The starting design was a nanobody modelled against an AcrR family transcriptional regulator from Micrococcales. Every structure and binding outcome here was computed, and none was measured.

Target sequence: MSSAREKILDAYEESLTTVGVAATTLDAVARIAGVSKGGLIYHFPSKEALADALIARFAGMARASADQLQGDAATTVRHFIEMSSSVGDELDTAWLAVMNLSRNGNQSATRAILELERSWHDAILESTGSPLVAHMTKLVGDGLYHSTSFVTESRESLPEAAKLLPSEEEREAIIRTLLDLLED

Starting nanobody: QVQLVESGGRLVQTGGSLRLSCAASGDTSSLSVYGWFRQAPGKEREFVAAITWKDGRTYYADSVAGRFTISRDNAKNTVALQMNSLKPEDTAIYYCAAARRTRLVNQFDYWGQGTQVTVSS

Predicted complex (target, then binder):
Amino acid sequence: MSSAREKILDAYEESLTTVGVAATTLDAVARIAGVSKGGLIYHFPSKEALADALIARFAGMARASADQLQGDAATTVRHFIEMSSSVGDELDTAWLAVMNLSRNGNQSATRAILELERSWHDAILESTGSPLVAHMTKLVGDGLYHSTSFVTESRESLPEAAKLLPSEEEREAIIRTLLDLLED
Amino acid sequence: QVQLVESGGRLVQTGGSLRLSCAASGDTSSLSVYGWFRQAPGKEREFVAAITWKDGRTYYADSVAGRFTISRDNAKNTVALQMNSLKPEDTAIYYCAAARRTRLVNQFDYWGQGTQVTVSS
């Protein structure tokens, strides 16, 4: 059973990713969460407290994600590329909500996103020992994520957009190419 | 190209009612959220109400909750704002706005020209 606190955070996250910051009101969050406005204010006395709690929850998820990038170079590079080739998991949803806060000027949200970016980069660097491979793996993963996001949001209007994503064979070639850079 | 055209703004008495309408045309297939914003003289534009296009979930600013109702007509590609129990502080230019579906950031990228609502005391 989800706590009232967690239900409120889930509702806030859903609202941010559905209608953005400007349309996300405390009344709407309370309604989505199935709590009274007084119950919401008991847990989160301000919009700032609510945002801070969501950002903190995201930061915990981000730390867990970076911790999973441990192992040898091949394991780490593969995991990051595979993780970056999909959208819609719990971390992705949390990231999108926090990104909405960041783009609306929330500096704590911006710092949390940058810390995730740093932690992913540092995990790849530790596993590979190569600043070049760490940067390239990170940038390739980011590109895959952006492309996957655009294809997903374009699917109804442009079903042929899926051809812009690498096949499984092409993804394996990308991973091999990144790992081949370590031989030098 | 997306065009949003508001109608229905006029002078009304305190306590009165008014219905605004917004017609959307052009390439509207990517639009996922419609909303109303307002701007009083000397103030920043503020959020009033929003509705998600597919499932009809509604969002309201605290200042209008219980008095205003946003609705959609998917067949006519229109969004309406029913405004009841109007107060002088509701006096503003009301703008229809729409947001594209995007997985990165939801922003209201499309705006109408606005319609004036004046509430007399």

Numbering runs sequentially along each chain, not by an antibody scheme. In the binder's CDR2, Tyr59 lay against target Val19, Ala28 and Ile32, while Arg57 formed a salt bridge with target Glu14. CDR3 reached a second patch, where binder Arg103 paired with target Asp92. Each step edited the running best, initially this design, and only predicted improvements were kept.

## Step 1: positions 50 and 57

Changing alanine 50 to serine and arginine 57 to glycine was predicted to be harmful. Ala50 had grazed target Ala23, and Arg57 had engaged target Glu14 and Ile32. The variant could not be placed reliably, but glycine has no side chain to replace that salt bridge.

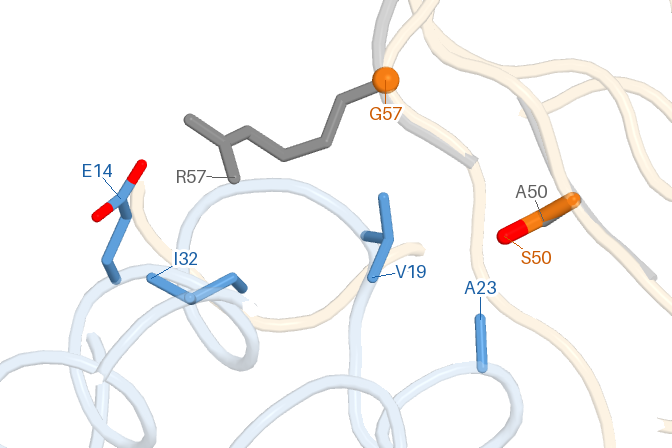
Arginine 57 to glycine and alanine 50 to serine, overlaid on the earlier pose, with old side chains gray, new ones orange, and target Glu14, Val19, Ala23 and Ile32 blue. Dashes in these pictures mark polar contacts in a single prediction; the text follows the consensus of the predictions, so the two can differ.

## Step 2: positions 27 and 102

With aspartate 27 to leucine and threonine 102 to proline, the nanobody was predicted to bind worse. Binder Asp27 had no steady partner, whereas Thr102 in CDR3 had made a backbone hydrogen bond to target Glu153. No dependable pose emerged; proline, rigid and lacking an amide hydrogen, may have disturbed the loop.

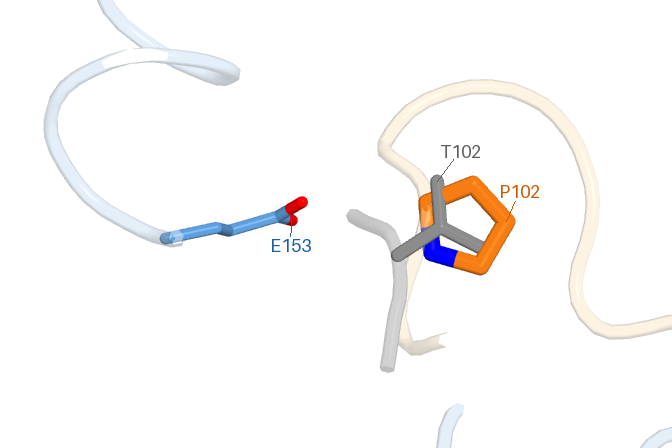
Threonine 102 to proline, beside target Glu153.

## Step 3: positions 59 and 108

Tyrosine 59 to arginine and phenylalanine 108 to arginine were together predicted to be harmful. Both rings had touched target Val19, Phe108 only lightly. Two positive charges may have suited this nonpolar spot poorly, though the new contacts were uncertain.

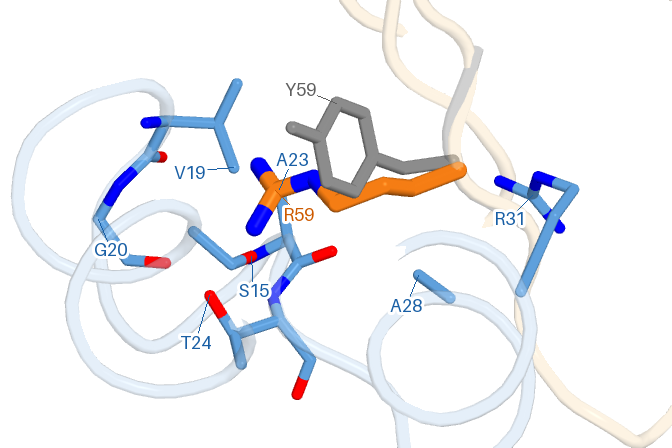
Tyrosine 59 to arginine, overlaid on the earlier pose near target Val19, Ala28 and Arg31.

## Step 4: positions 52 and 102

Predicted binding worsened with threonine 52 to lysine and threonine 102 to asparagine. Thr52 in CDR2 had brushed target Thr18 and Val19, and Thr102 had rested on target Glu153. Without a trustworthy new pose, the cause remained unclear.

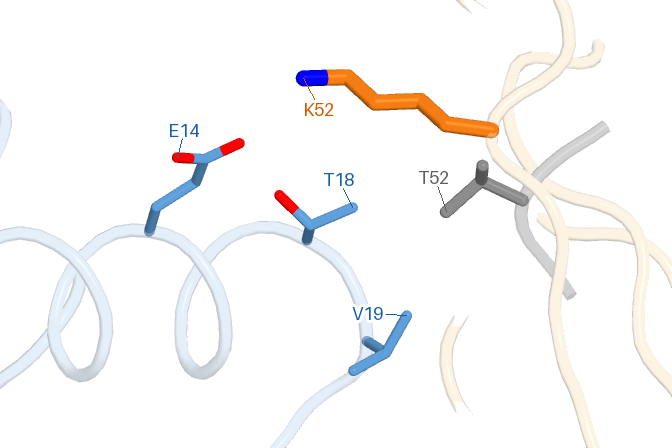
Threonine 52 to lysine, near target Glu14, Thr18 and Val19.

## Step 5: positions 59 and 105

The variant carrying tyrosine 59 to threonine and valine 105 to serine was predicted to bind worse. Tyr59 had covered the patch around target Val19, and Val105 had leaned on target Arg103. Smaller side chains plausibly buried less surface, although their placement was unresolved.

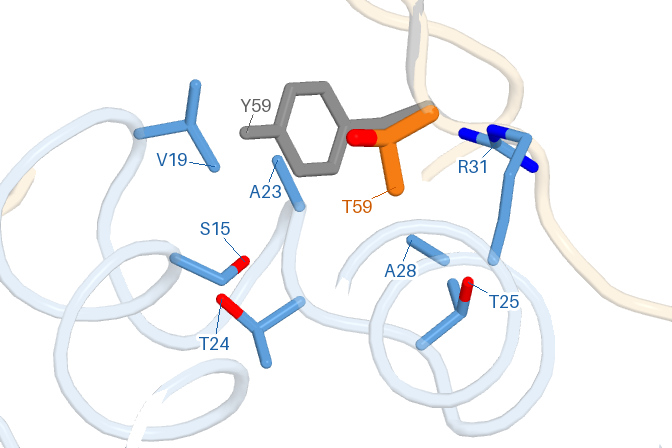
Tyrosine 59 to threonine, overlaid on the earlier pose near target Val19, Ala23 and Ala28.

## Step 6: positions 99 and 101

Alanine 99 to lysine and arginine 101 to asparagine, both in CDR3, were predicted to be helpful and entered the running best. Ala99 had lacked a steady contact, but the longer lysine hydrogen-bonded to the backbone of target Thr18. Position 101 only skimmed target Glu153 before and after. The lysine's bond offered a likely explanation, though other contacts changed too, including loss of the salt bridge from binder Lys54 to target Glu156.

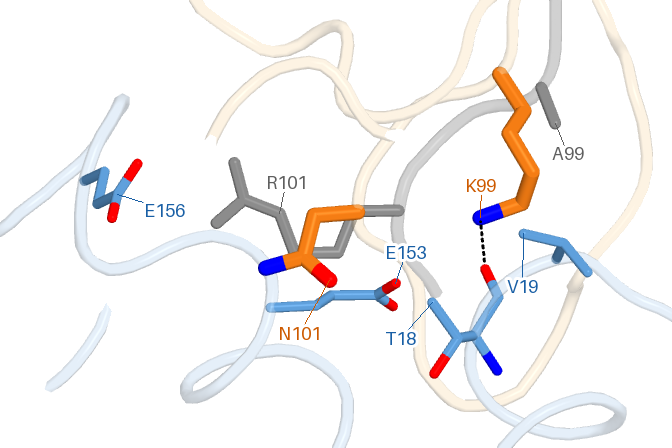
Alanine 99 to lysine and arginine 101 to asparagine, with target Thr18, Val19, Glu153 and Glu156.

## Step 7: positions 57 and 106

Arginine 57 to serine, paired with asparagine 106 to leucine, was predicted to be harmful. Ser57 lost the salt bridge to target Glu14. Leu106 lay against target Asn100 and Arg103, but gave up asparagine's hydrogen bonds to the backbone of target Leu16 and Thr17. Either polar loss could have mattered.

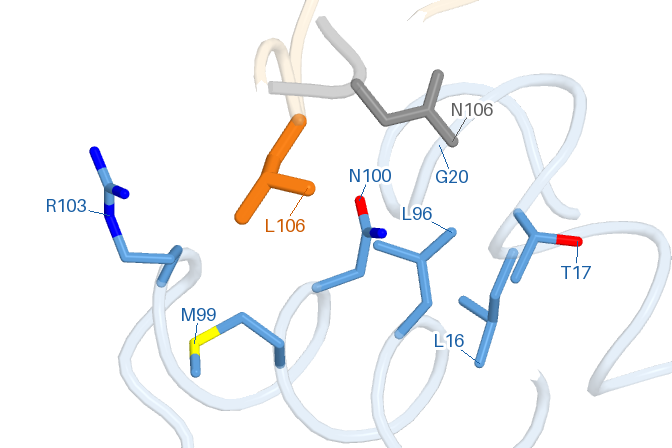
Asparagine 106 to leucine, among target Leu16, Thr17, Asn100 and Arg103.

## Step 8: positions 33 and 57

After valine 33 to leucine and arginine 57 to lysine, the design was predicted to bind far worse. Val33 in CDR1 had sat against target Val19, and Arg57 had paired with target Glu14. No convincing pose remained. Since both edits preserved chemical class, shape or reach may have been the problem.

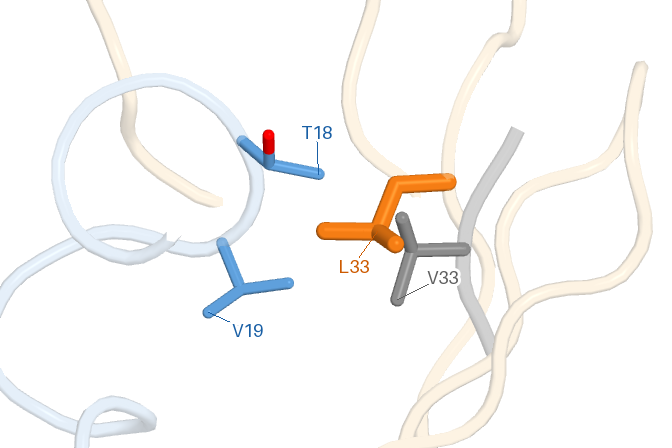
Valine 33 to leucine, beside target Thr18 and Val19.

## Step 9: positions 103 and 104

Editing arginine 103 to isoleucine and leucine 104 to tryptophan made predicted binding worse. Ile103 still touched target Tyr145 and Ser149, but lost the hydrogen bonds to them and the salt bridge to target Asp92. Trp104 reached target Trp95, which apparently did not offset these losses and the lost framework contacts with target Ala22.

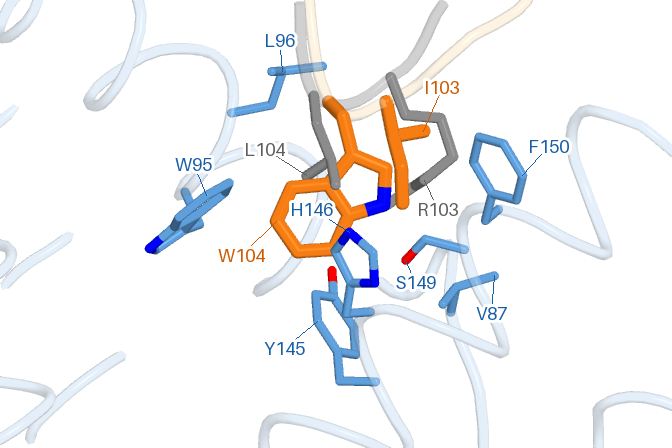
Arginine 103 to isoleucine and leucine 104 to tryptophan, near target Trp95, Tyr145, His146 and Ser149.

## Step 10: positions 33 and 59

Valine 33 to arginine with tyrosine 59 to histidine was predicted to be very harmful. Both original residues had pressed against target Val19. The variant's position was uncertain, but a long charged chain and a smaller polar ring probably matched that surface badly.

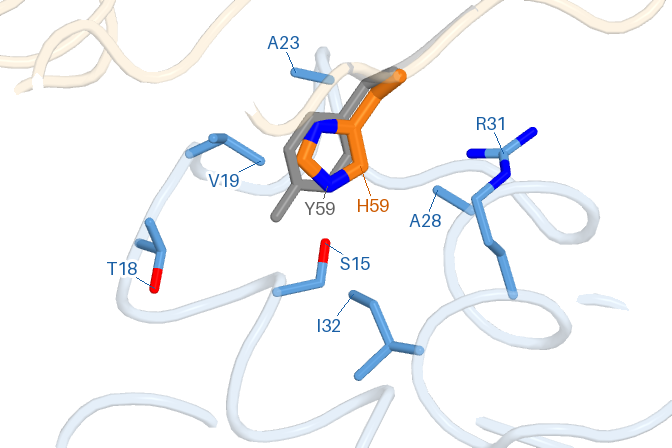
Tyrosine 59 to histidine, overlaid on the earlier pose near target Val19, Ala28 and Ile32.

## Step 11: positions 57 and 104

The combination of arginine 57 to glycine and leucine 104 to isoleucine was predicted to bind worse. Ile104 stayed against target His146 and Ser149, though a backbone hydrogen bond to target Arg103 disappeared. Gly57 lost both target Glu14 and Ile32, plausibly the greater cost.

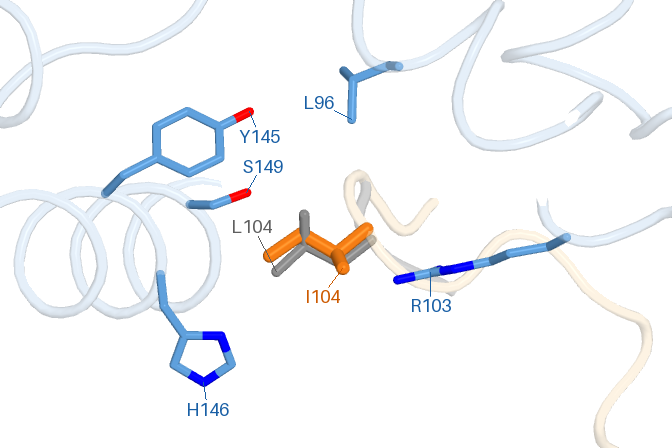
Leucine 104 to isoleucine, near target Arg103, His146 and Ser149.

## Step 12: positions 27 and 103

With aspartate 27 to leucine and arginine 103 to leucine, the nanobody was predicted to bind better and became the running best. Binder position 27 still had no steady partner. Leu103 rested on target Val87 and Asp92, giving up arginine's salt bridge and hydrogen bonds. The pose shifted: binder Val33 moved onto target Thr18, binder Phe47 met target Val19, and binder Tyr59 hydrogen-bonded to target Glu14. This new seating may have outweighed the local losses.

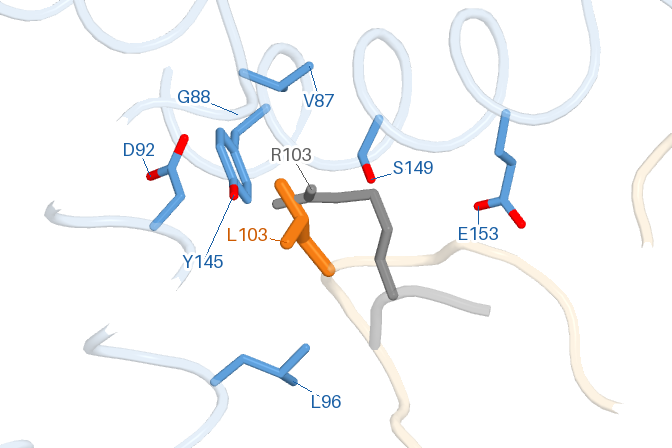
Arginine 103 to leucine, among target Val87, Asp92, Tyr145 and Ser149.

## Step 13: positions 30 and 33

Far worse binding was predicted for serine 30 to phenylalanine with valine 33 to isoleucine. In CDR1, Ser30 had just reached target Glu153 and Ser157, while Val33 had contacted target Thr18. Added bulk may have crowded either site, but no reliable pose showed this.

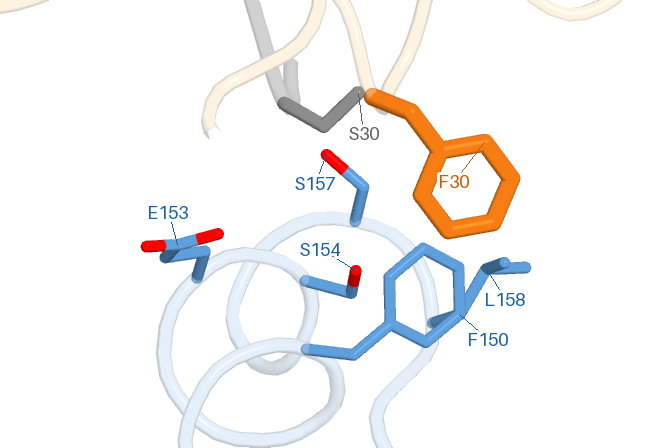
Serine 30 to phenylalanine, near target Phe150, Glu153 and Ser157.

## Step 14: positions 50 and 104

Alanine 50 to leucine and leucine 104 to tyrosine were jointly predicted to be very harmful. Ala50 had lightly touched target Val19, and Leu104 had fitted against target His146 and Ser149. The new arrangement was unresolved; perhaps the larger side chains lacked room.

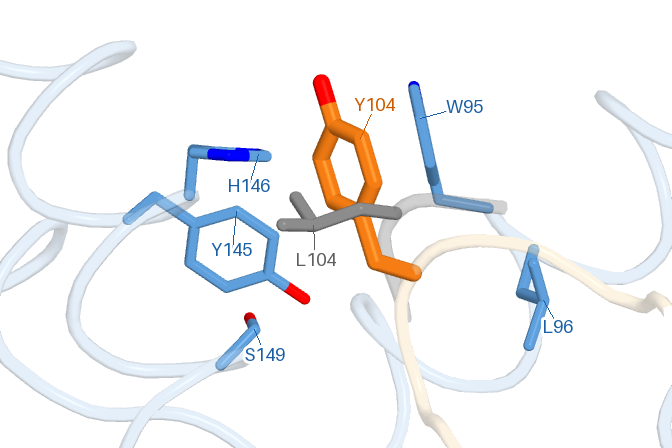
Leucine 104 to tyrosine, near target Trp95, His146 and Ser149.

## Step 15: positions 29 and 103

Changing serine 29 to aspartate and leucine 103 to arginine worsened predicted binding. Asp29 lost serine's faint contacts with target Glu156 and Ser157, possibly through charge repulsion. Binder Arg103 regained its polar network, but the pose shifted back and binder Tyr59 lost its bond to target Glu14. This suggested that position 103 steered the seating, although its effect was not isolated.

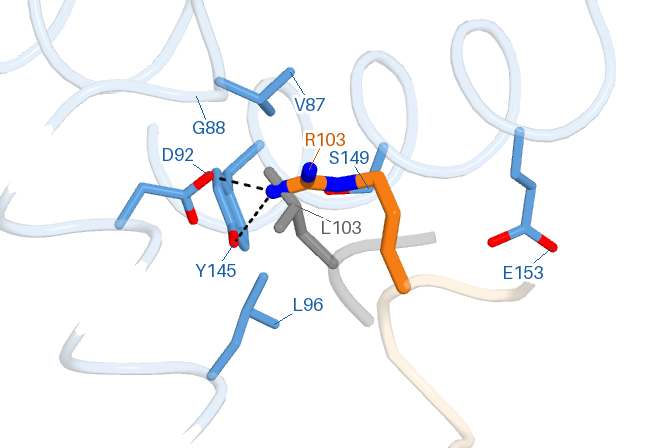
Leucine 103 to arginine, among target Asp92, Tyr145, Ser149 and Glu153.

## Step 16: positions 28 and 52

Threonine 28 to histidine and threonine 52 to arginine were predicted to be helpful and were kept. Position 28 had no steady contact either way. Where Thr52 had only grazed target Thr18, Arg52 formed a salt bridge with target Glu14, the likeliest source of the gain. Binder Arg57 also gained a hydrogen bond to the backbone of target Ile32, and binder Leu104 reached target Phe150.

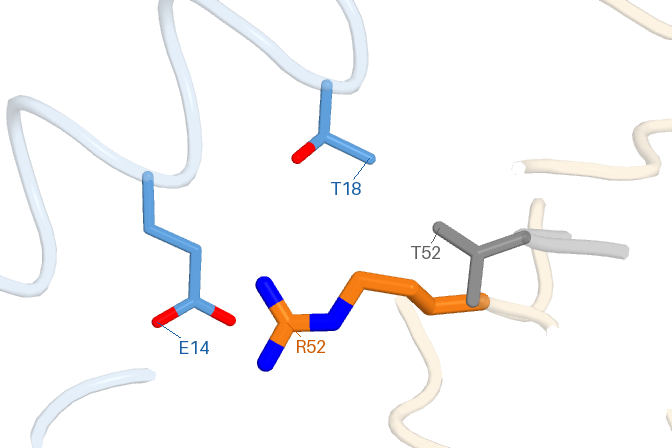
Threonine 52 to arginine, beside target Glu14 and Thr18.

## What the predictions favored

The best design overall carried the edits from steps 6, 12 and 16. It was predicted to bind far better than the start, with a confidently modelled interface.

Final nanobody: QVQLVESGGRLVQTGGSLRLSCAASGLHSSLSVYGWFRQAPGKEREFVAAIRWKDGRTYYADSVAGRFTISRDNAKNTVALQMNSLKPEDTAIYYCAAKRNTLLVNQFDYWGQGTQVTVSS

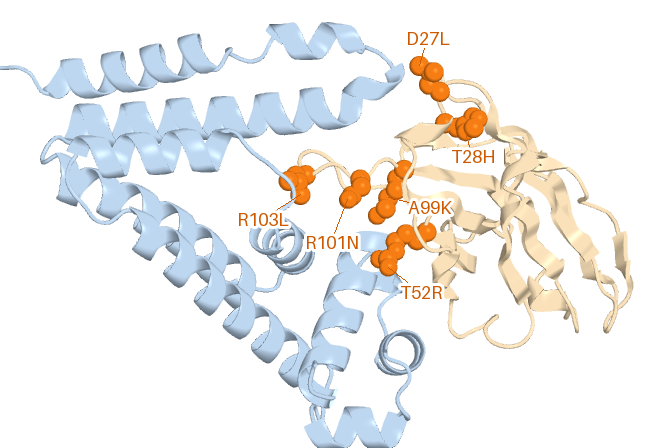
The final complex, with the target pale blue, the binder pale orange and side chains that differ from the start as orange spheres.

Because edits came in pairs, preferences at single positions remained inferences. Around target Glu14, the predictions favored long, positive arginines at binder positions 52 and 57, with Tyr59 supplying both a hydrogen bond and a ring over target Val19 and Ile32. They also favored hydrogen-bond donors, binder Lys99 and Asn106, facing the backbone around target Thr17 and Thr18. At the second patch they favored leucines: binder Leu103 against target Val87 and Asp92, and binder Leu104 against target His146, Ser149 and Phe150.

The changes to avoid, as far as these pairs showed, were replacing binder Arg57, Tyr59, Thr102 or Asn106, and adding bulk at binder positions 30, 33, 50 or 104. Every pair that enlarged binder Val33 was predicted to bind far worse, which argued for keeping that side chain compact.